Nanobody design against a Bacillus cereus group thioredoxin domain-containing protein

The nanobody covers a surface made of a short helix, the loops on either side of it and the edge of a neighbouring strand. This surface belongs to a thioredoxin domain-containing protein from the Bacillus cereus group, and the sequence here may be just one domain of it. All structures are predictions, and every outcome is computed from the modelled interface rather than measured.

Target: MKVMKFYQTPCTPCNMLVDTMSRLGVTADEEYNVKEEKGMEMAGEFGVVKTPVLILLDDTGAEVQRYQGVGQSKVTEIFTKRGLL

Starting nanobody: QVQLVESGGGLVQPGGSLRLSCVDSRSISGEKLDNWYRQAPGKERELVAALFSDDDAGYADSVKGRFTISRDNAKNTVYLQMRDLKPEDTAVYYCNLVIAGRRRGGPWGQGTQVTVSS

Co-folded model of the target and the binder:
Amino acid sequence: MKVMKFYQTPCTPCNMLVDTMSRLGVTADEEYNVKEEKGMEMAGEFGVVKTPVLILLDDTGAEVQRYQGVGQSKVTEIFTKRGLL
Amino acid sequence: QVQLVESGGGLVQPGGSLRLSCVDSRSISGEKLDNWYRQAPGKERELVAALFSDDDAGYADSVKGRFTISRDNAKNTVYLQMRDLKPEDTAVYYCNLVIAGRRRGGPWGQGTQVTVSS
Repeated sequence: MKVMKFYQTPCTPCNMLVDTMSRLGVTADEEYNVKEEKGMEMAGEFGVVKTPVLILLDDTGAEVQRYQGVGQSKVTEIFTKRGLL
Repeated sequence: QVQLVESGGGLVQPGGSLRLSCVDSRSISGEKLDNWYRQAPGKERELVAALFSDDDAGYADSVKGRFTISRDNAKNTVYLQMRDLKPEDTAVYYCNLVIAGRRRGGPWGQGTQVTVSS
């Protein structure tokens, strides 16, 4: 499984998500700045219209779960499924 | 169900400006990502600009500082303001709408031709 994080700079909620992930001791497997070319392409491909978003993919690349937000409960749930918590 | 119509293209000299418009015939409620793409003859379609639901914008490196994406929700219209146009900007320009959690793009319209030539 793999977690993608979509973010941008500046972005207050993105910074809150960074803080939450740091407190939990987790990092995403891939990070995409949606203001850069690759990040814009990936945002369109995965239907990311706002940041931040976490997307959990299985080993085939299929989407298992996504979360648009900064709440610790959902962040914990996603990274628990990923196997980092 | 979404119908997007591009307009505002034309022939312009290098260094010139154009503003493209993309009108959505339906109001879409909910969060969306508005995009402009372009396709030059013999090339693949490429992303030019993206306007996120919070009005933050991203641009391809080739157009940064020259192009500006914007929207007017009261008119259901997305714009691409192009300045300092160059021959390599010659292409058919397409708008596209992405709805949160959906696939990256819907059906493509006819687009609007931009030709930059002396």

Numbering runs sequentially along each chain and follows no antibody scheme. At the start, the binder's CDR2 lies against target V34, K35, M40 and V49, while CDR3 forms backbone hydrogen bonds with target G44 and G47. CDR1 reaches target V49, K50 and Q68, and the framework rests on the helix at target E37, M40 and E41. Every swap is in the binder and is judged against the working design, the best one so far.

Round 1. R102Q, in CDR3, is predicted to leave the stability of the complex about the same. Arginine and glutamine make the same backbone hydrogen bond with target G47. That bond needs no particular side chain, which probably explains why the charge is dispensable. The starting sequence remains the working design.

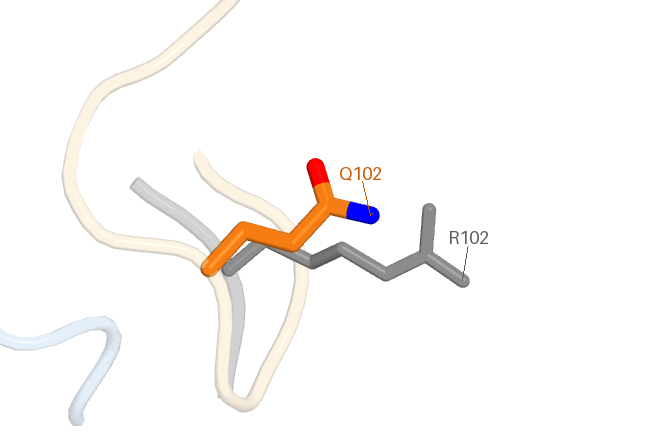
R102Q, with the old side chain in gray and the new one in orange; target residues, blue in these close-ups, are too distant to appear here. Throughout, dashed lines are the polar contacts of just the one model drawn; the text counts only contacts that most of the models share.

Round 2. R102Y also makes no appreciable difference to predicted stability. The tyrosine loses the backbone bond and only grazes target F46 and G47, while binder R103 comes to rest against target E45. Position 102 appears tolerant, but the swap is not kept.

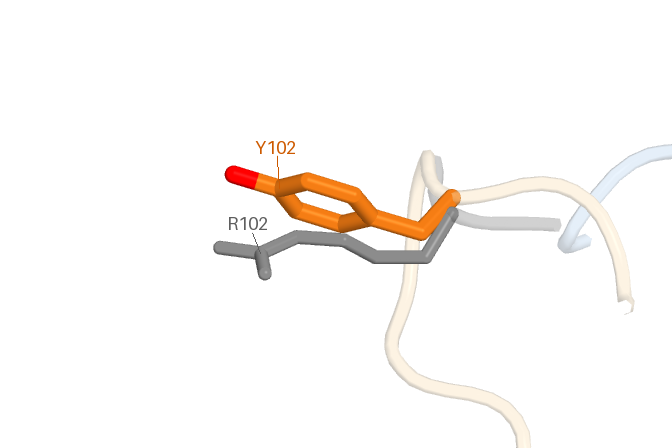
R102Y, with no target residue near enough to be drawn.

Round 3. D56T, in CDR2, is predicted to stabilize the complex. The aspartate lay against target K35 and formed a salt bridge with it. Threonine gives up the charge, stays against K35, and both touches and hydrogen-bonds to target Q8. Binder R103 also engages target E45, including its backbone. A small neutral side chain that reaches both Q8 and K35 seems to suit this spot better than an ion pair. T56 enters the working design.

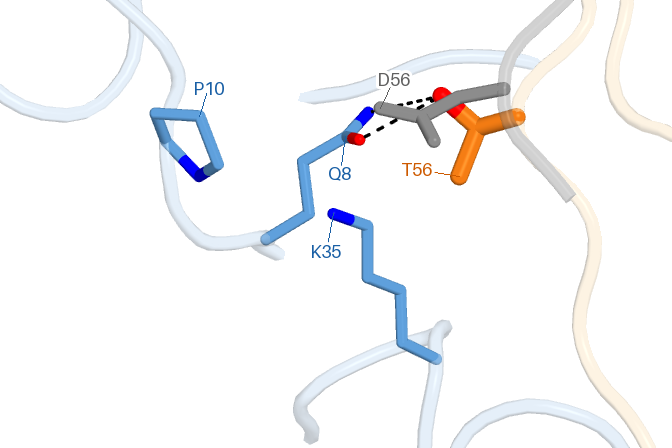
D56T beside target Q8, P10 and K35.

Round 4. With V98I in CDR3, predicted stability is essentially unchanged. Valine sits against target G47, whereas the longer isoleucine sits against G44. One small nonpolar contact apparently substitutes for another, and the working design retains valine.

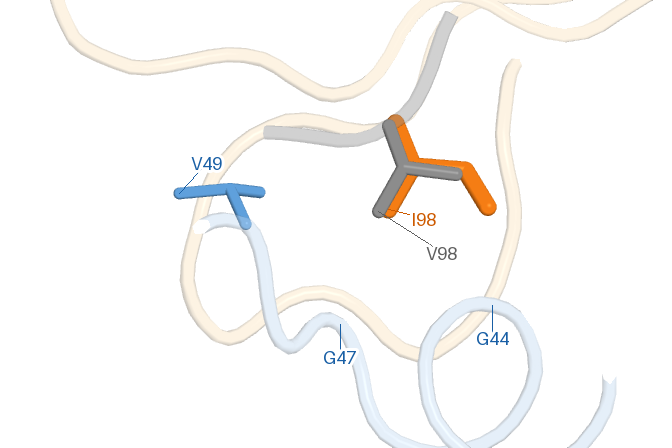
V98I near target G44, G47 and V49.

Round 5. A57D/Y59W/G101Q is predicted to destabilize the complex. CDR2 positions 57 and 59 remain on the fringe of the interface. In CDR3, Q101 preserves the backbone bond to target G47 and adds contact with R66. However, binder R103 loses its hydrogen bond and salt bridge to target E45, and framework D61 no longer rests against target E37. These losses may outweigh the gain, though no single swap can be blamed. The set is dropped.

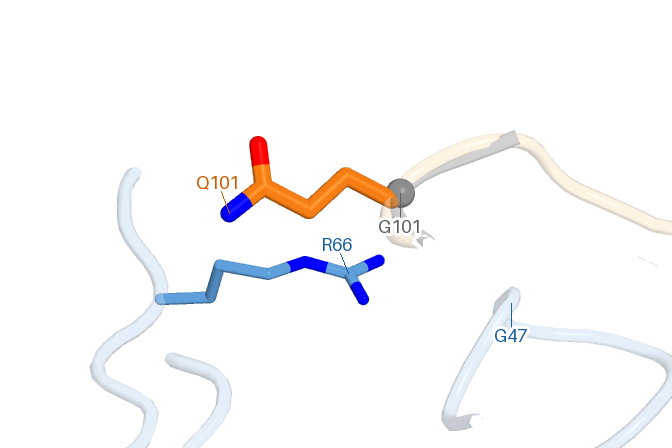
G101Q with target G47 and R66.

Round 6. E31D/A50V/S53F is predicted to destabilize the complex severely. The variant cannot be placed reliably, so only the old contacts are informative. Binder E31 pairs with target K50 and hydrogen-bonds to Q68, binder A50 touches target M40, and binder S53 bonds to the backbone of target V49. A shorter acid might fall short, and the bulkier residues might crowd their sites. None is kept.

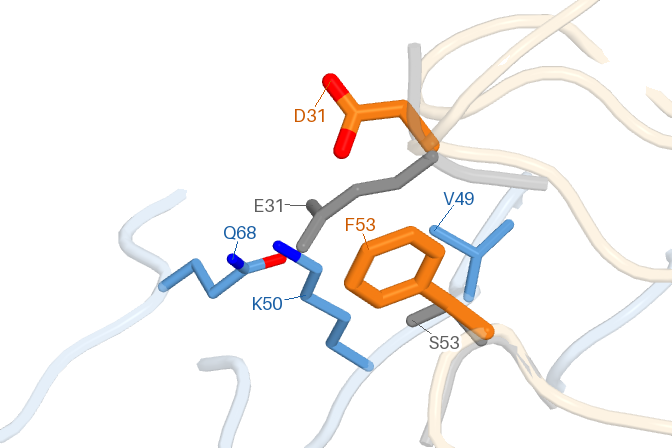
E31D and S53F with target V49, K50 and Q68.

Round 7. For D54Y in CDR2, the prediction is a less stable complex. Aspartate hydrogen-bonds to target Q8, while tyrosine instead lies against target K50 and bonds to it. Binder S53 also loses its close fit against target V49. The new contact seems a poor trade for the original arrangement, so D54 stays.

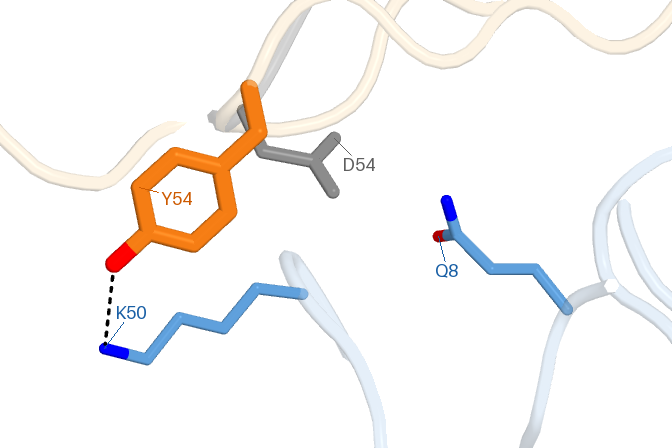
D54Y with target Q8 and K50.

Round 8. G58F, also in CDR2, is expected to destabilize the complex. Glycine only skims target V34, K35 and M40, whereas the ring spreads over K35, E36, E37 and M40, and binder L33 and F52 also reach M40. Yet binder D54 loses target Q8, binder F52 loses target A43, and framework L47 loses target E41. The ring probably shifts the way the nanobody sits, and it is not adopted.

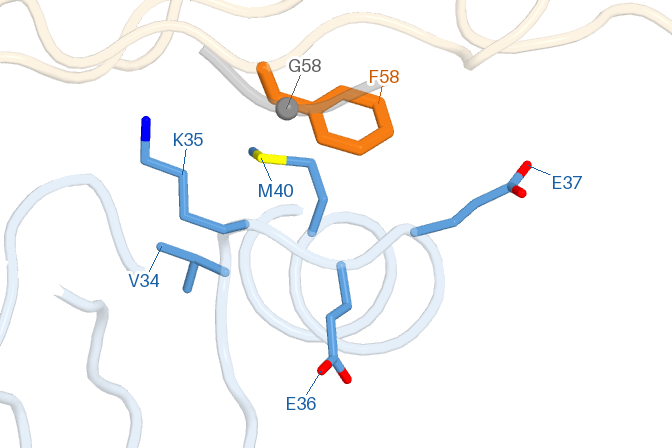
G58F against target V34, K35, E36, E37 and M40.

Round 9. E31Y/Y59D/V98H/A100G brings a large predicted destabilization. No dependable binding geometry emerges. The set removes the acid that pairs with target K50, puts a polar ring where valine meets target G47, and takes away the methyl group touching target V49. It also places an acid near target E37. Any of these could matter, and all are discarded.

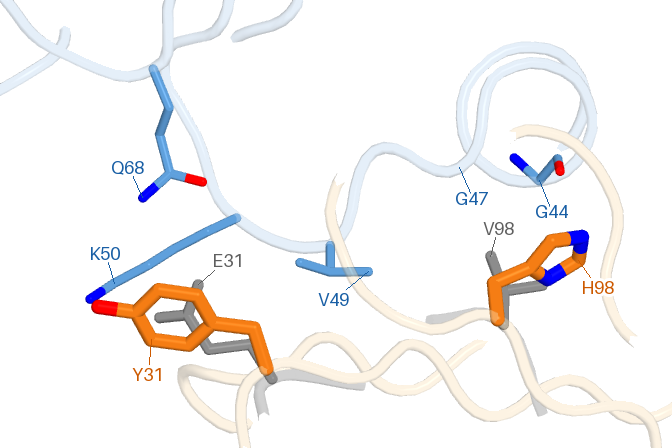
V98H and E31Y with target G44, G47, V49, K50 and Q68.

Round 10. K32Y/G58D/Y59P/R103Y is predicted to make the complex far less stable, and its placement is uncertain. Binder positions 32, 58 and 59 previously made only glancing contact, while R103 formed a salt bridge and a hydrogen bond with target E45. Losing that arginine, putting a charge beside target M40 or constraining CDR2 with proline could each contribute. The working design is unchanged.

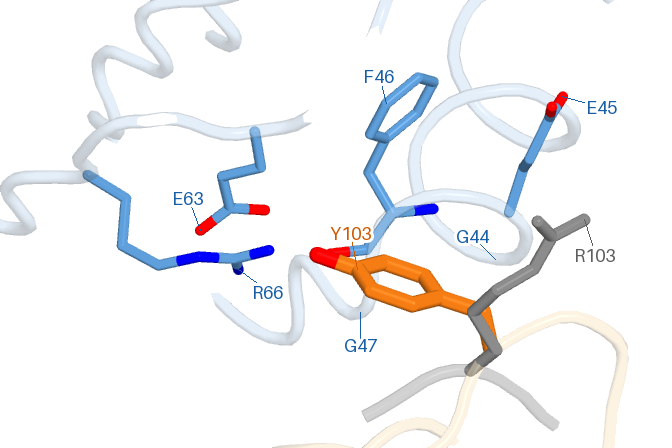
R103Y, laid onto the earlier design's pose, with target G44, E45, F46, G47, E63 and R66.

Round 11. A50I/G58V/R103L strongly destabilizes the complex in the prediction. Binder I50 still touches target M40, and V58 now presses against target V34, K35 and M40. L103 retains little of the arginine's hold on target E45. Binder D54 and T56 lose their hydrogen bonds to target Q8, and framework L47 leaves target E41. The resemblance to round 8 suggests crowding near M40, though the lost arginine may also count. The set is rejected.

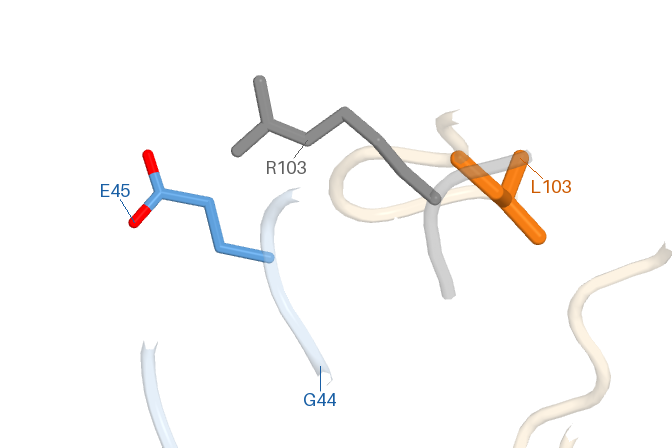
R103L beside target G44 and E45.

Round 12. A57P/G58A/V98I is predicted to stabilize the complex. Binder A58 settles against target K35 and M40, which glycine only skimmed, without costing the bonds to target Q8. P57 stays peripheral, and I98 moves to target G44 as it did in round 4, where it was neutral. This points to the CDR2 pair, although proline's effect on loop shape cannot be separated from alanine's contact here. All three join the working design.

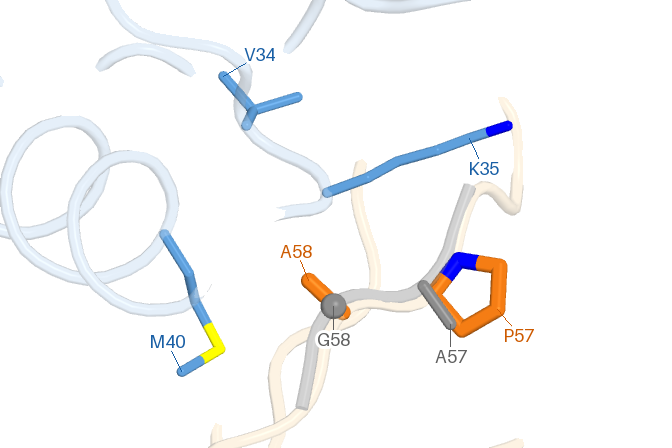
G58A and A57P near target V34, K35 and M40.

Round 13. A58G, a reversion, is predicted to destabilize the complex. Without the methyl group, contact with target K35 disappears and little remains with M40. Because P57 and I98 are still present, this isolates a contribution from alanine. Together with round 8, it suggests a shallow space that suits a methyl group better than a ring. A58 is retained.

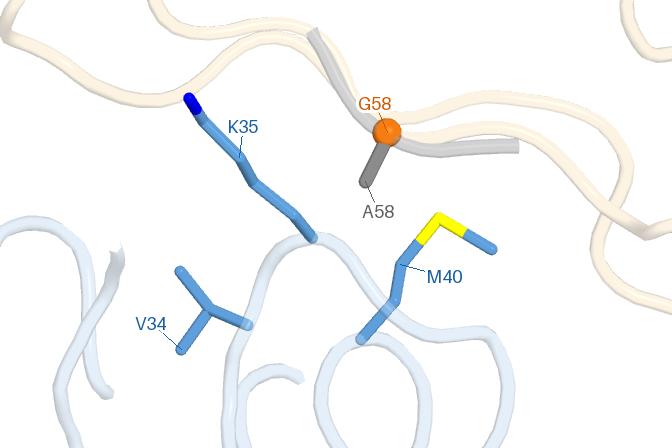
A58G with target V34, K35 and M40.

Round 14. Reverting with T56D causes a large predicted loss of stability. The salt bridge to target K35 returns, and binder P57 gains a backbone hydrogen bond to that lysine. However, positions 54 and 56 both lose target Q8, and binder A50 leaves target M40. As in round 3, engaging Q8 appears more valuable than pairing with K35, so threonine stays.

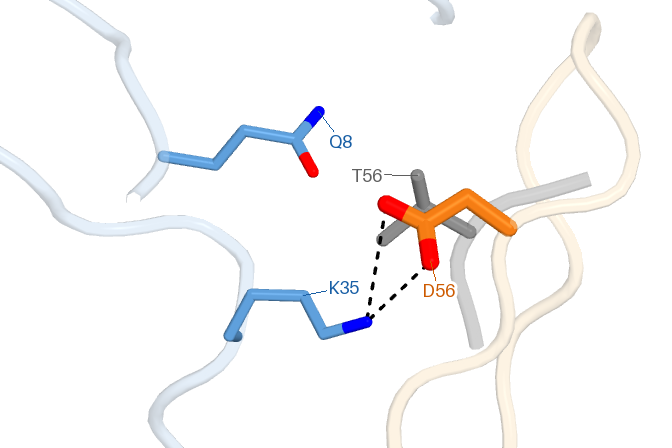
T56D with target Q8 and K35.

Round 15. E31S/L33I/D54P/A100L is predicted to destabilize the complex sharply, leaving no trustworthy pose. Serine cannot form the salt bridge to target K50, and proline lacks the side chain that bonds to target Q8. The swaps at 33 and 100 reshape nonpolar contacts with target V49. Their separate effects are unknown, and none is carried forward.

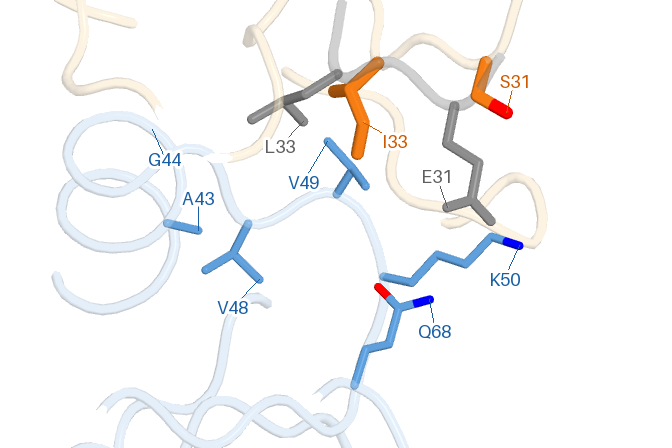
L33I and E31S with target A43, G44, V48, V49, K50 and Q68.

Round 16. With K32F/A58Y/G101E, the modelled complex is much less stable. Binder F32 remains marginal to target V49, and E101 keeps the backbone bond to target G47 while reaching R66. Y58 extends across target K35, E37 and M40. Binder L33 and F52 gain M40, but the hydrogen bonds to target Q8 and the framework contact with target E41 vanish. The echo of G58F makes the ring at 58 the likeliest cause, though it is not isolated. The set is abandoned.

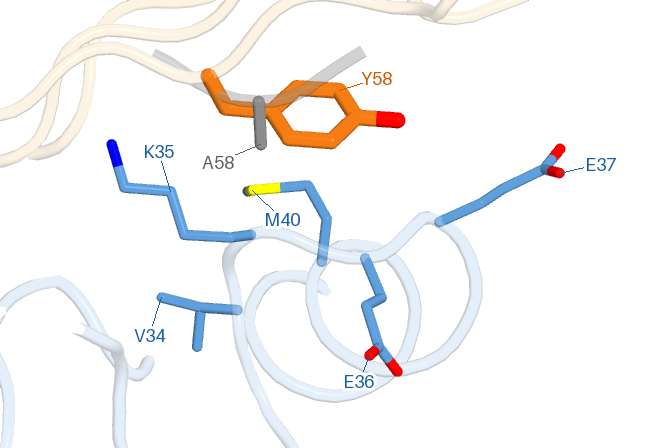
A58Y against target V34, K35, E36, E37 and M40.

Round 17. F52L/S53L/T56V/A58P is expected to destabilize the complex greatly. With no reliable model of the new contacts, the explanation is tentative. The set removes the ring spanning target V34, A43 and V49, the hydroxyls that can bond to the V49 backbone and Q8, and the alanine against M40. CDR2 is left as it was.

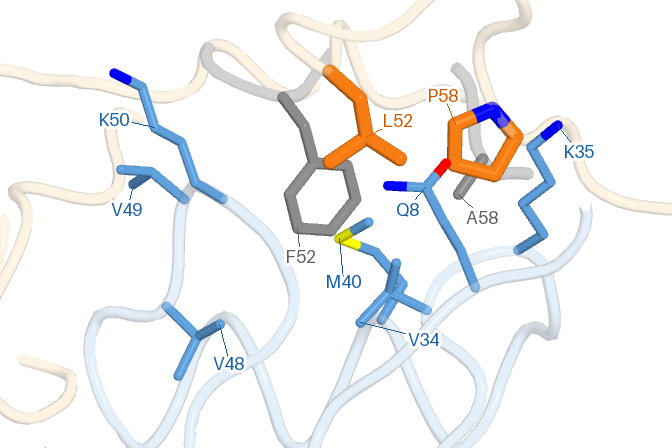
F52L and A58P among target Q8, V34, K35, M40, V48, V49 and K50.

Round 18. F52W/T56E/Y59N/I98L gives a steep predicted drop in stability and no well-defined pose. Tryptophan may be too large for the site between target V34, A43 and V49, and glutamate restores a charge where threonine outperformed aspartate. The other swaps alter a faint contact with target E37 and M40 and the contact with target G44. The causes cannot be separated, and the set is not kept.

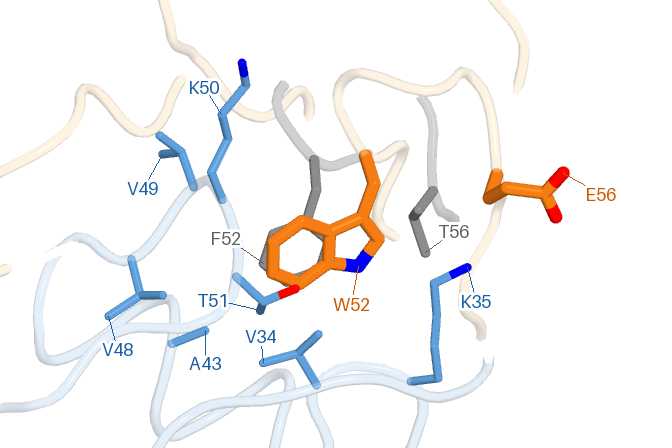
F52W and T56E with target V34, K35, A43, V48, V49, K50 and T51.

Round 19. K32Y/A100P/R102Q/R104G is predicted to stabilize the complex. Binder Y32, like the lysine, only brushes target V49, and P100 maintains alanine's contact with that valine. Q102 makes the backbone bond to target G47, which R102 no longer held. G104 bonds through its backbone to target G44 and E45, where R104 had no consistent contact, although binder R103 stops resting against E45. Proline's rigidity and glycine's freedom may help CDR3 follow the end of the helix, but no swap earns individual credit. All four are kept.

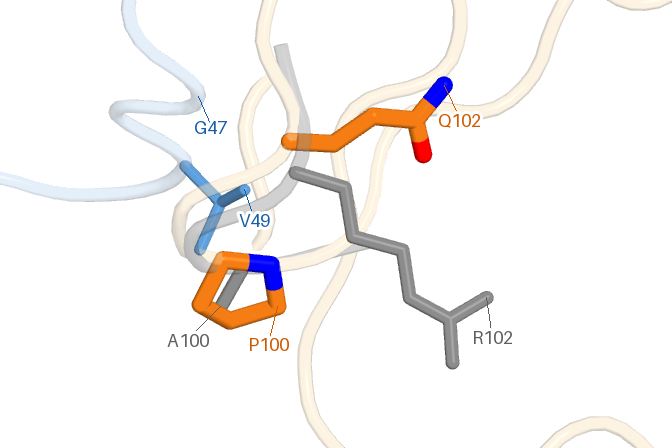
R102Q and A100P near target G47 and V49.

The best design overall is the one from round 19, which carries K32Y/D56T/A57P/G58A/V98I/A100P/R102Q/R104G. Its interface is modelled with confidence, and it is predicted to form a far more stable complex than the starting nanobody.

Final nanobody: QVQLVESGGGLVQPGGSLRLSCVDSRSISGEYLDNWYRQAPGKERELVAALFSDDTPAYADSVKGRFTISRDNAKNTVYLQMRDLKPEDTAVYYCNLIIPGQRGGGPWGQGTQVTVSS

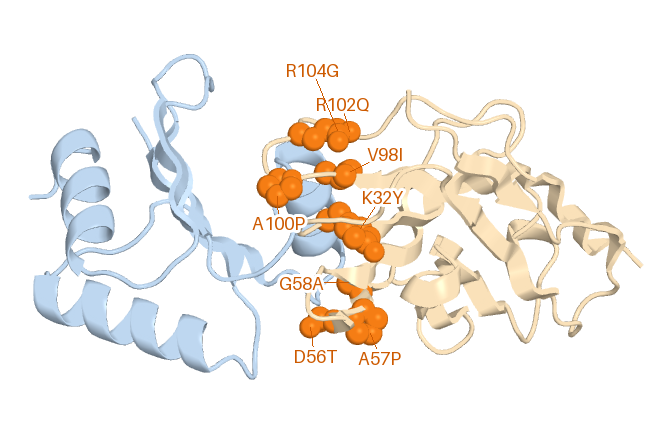
The final complex, with the target in pale blue, the binder in pale orange and side chains that differ from the start as orange spheres.

For this target, the predictions favor a close-fitting CDR2. The clearest preferences are for a small, neutral hydrogen-bonding threonine at binder position 56, beside target Q8 and K35, and an alanine at 58, against target K35 and M40. Aspartate at 54 also bonds to Q8 and fares better than tyrosine. The best design retains binder L33, F52 and S53 around target V49, A50 and L47 on target M40, and E31 paired with target K50, although none of these is tested alone.

In CDR3, the predictions favor a backbone that bonds to target G44, E45 and G47, with compact nonpolar residues at 98 and 100 and arginine retained at 103. Position 102 accepts varied side chains. They disfavor aspartate at 56, either glycine or a bulky residue at 58, and added contacts that come at the expense of the hydrogen bonds to target Q8.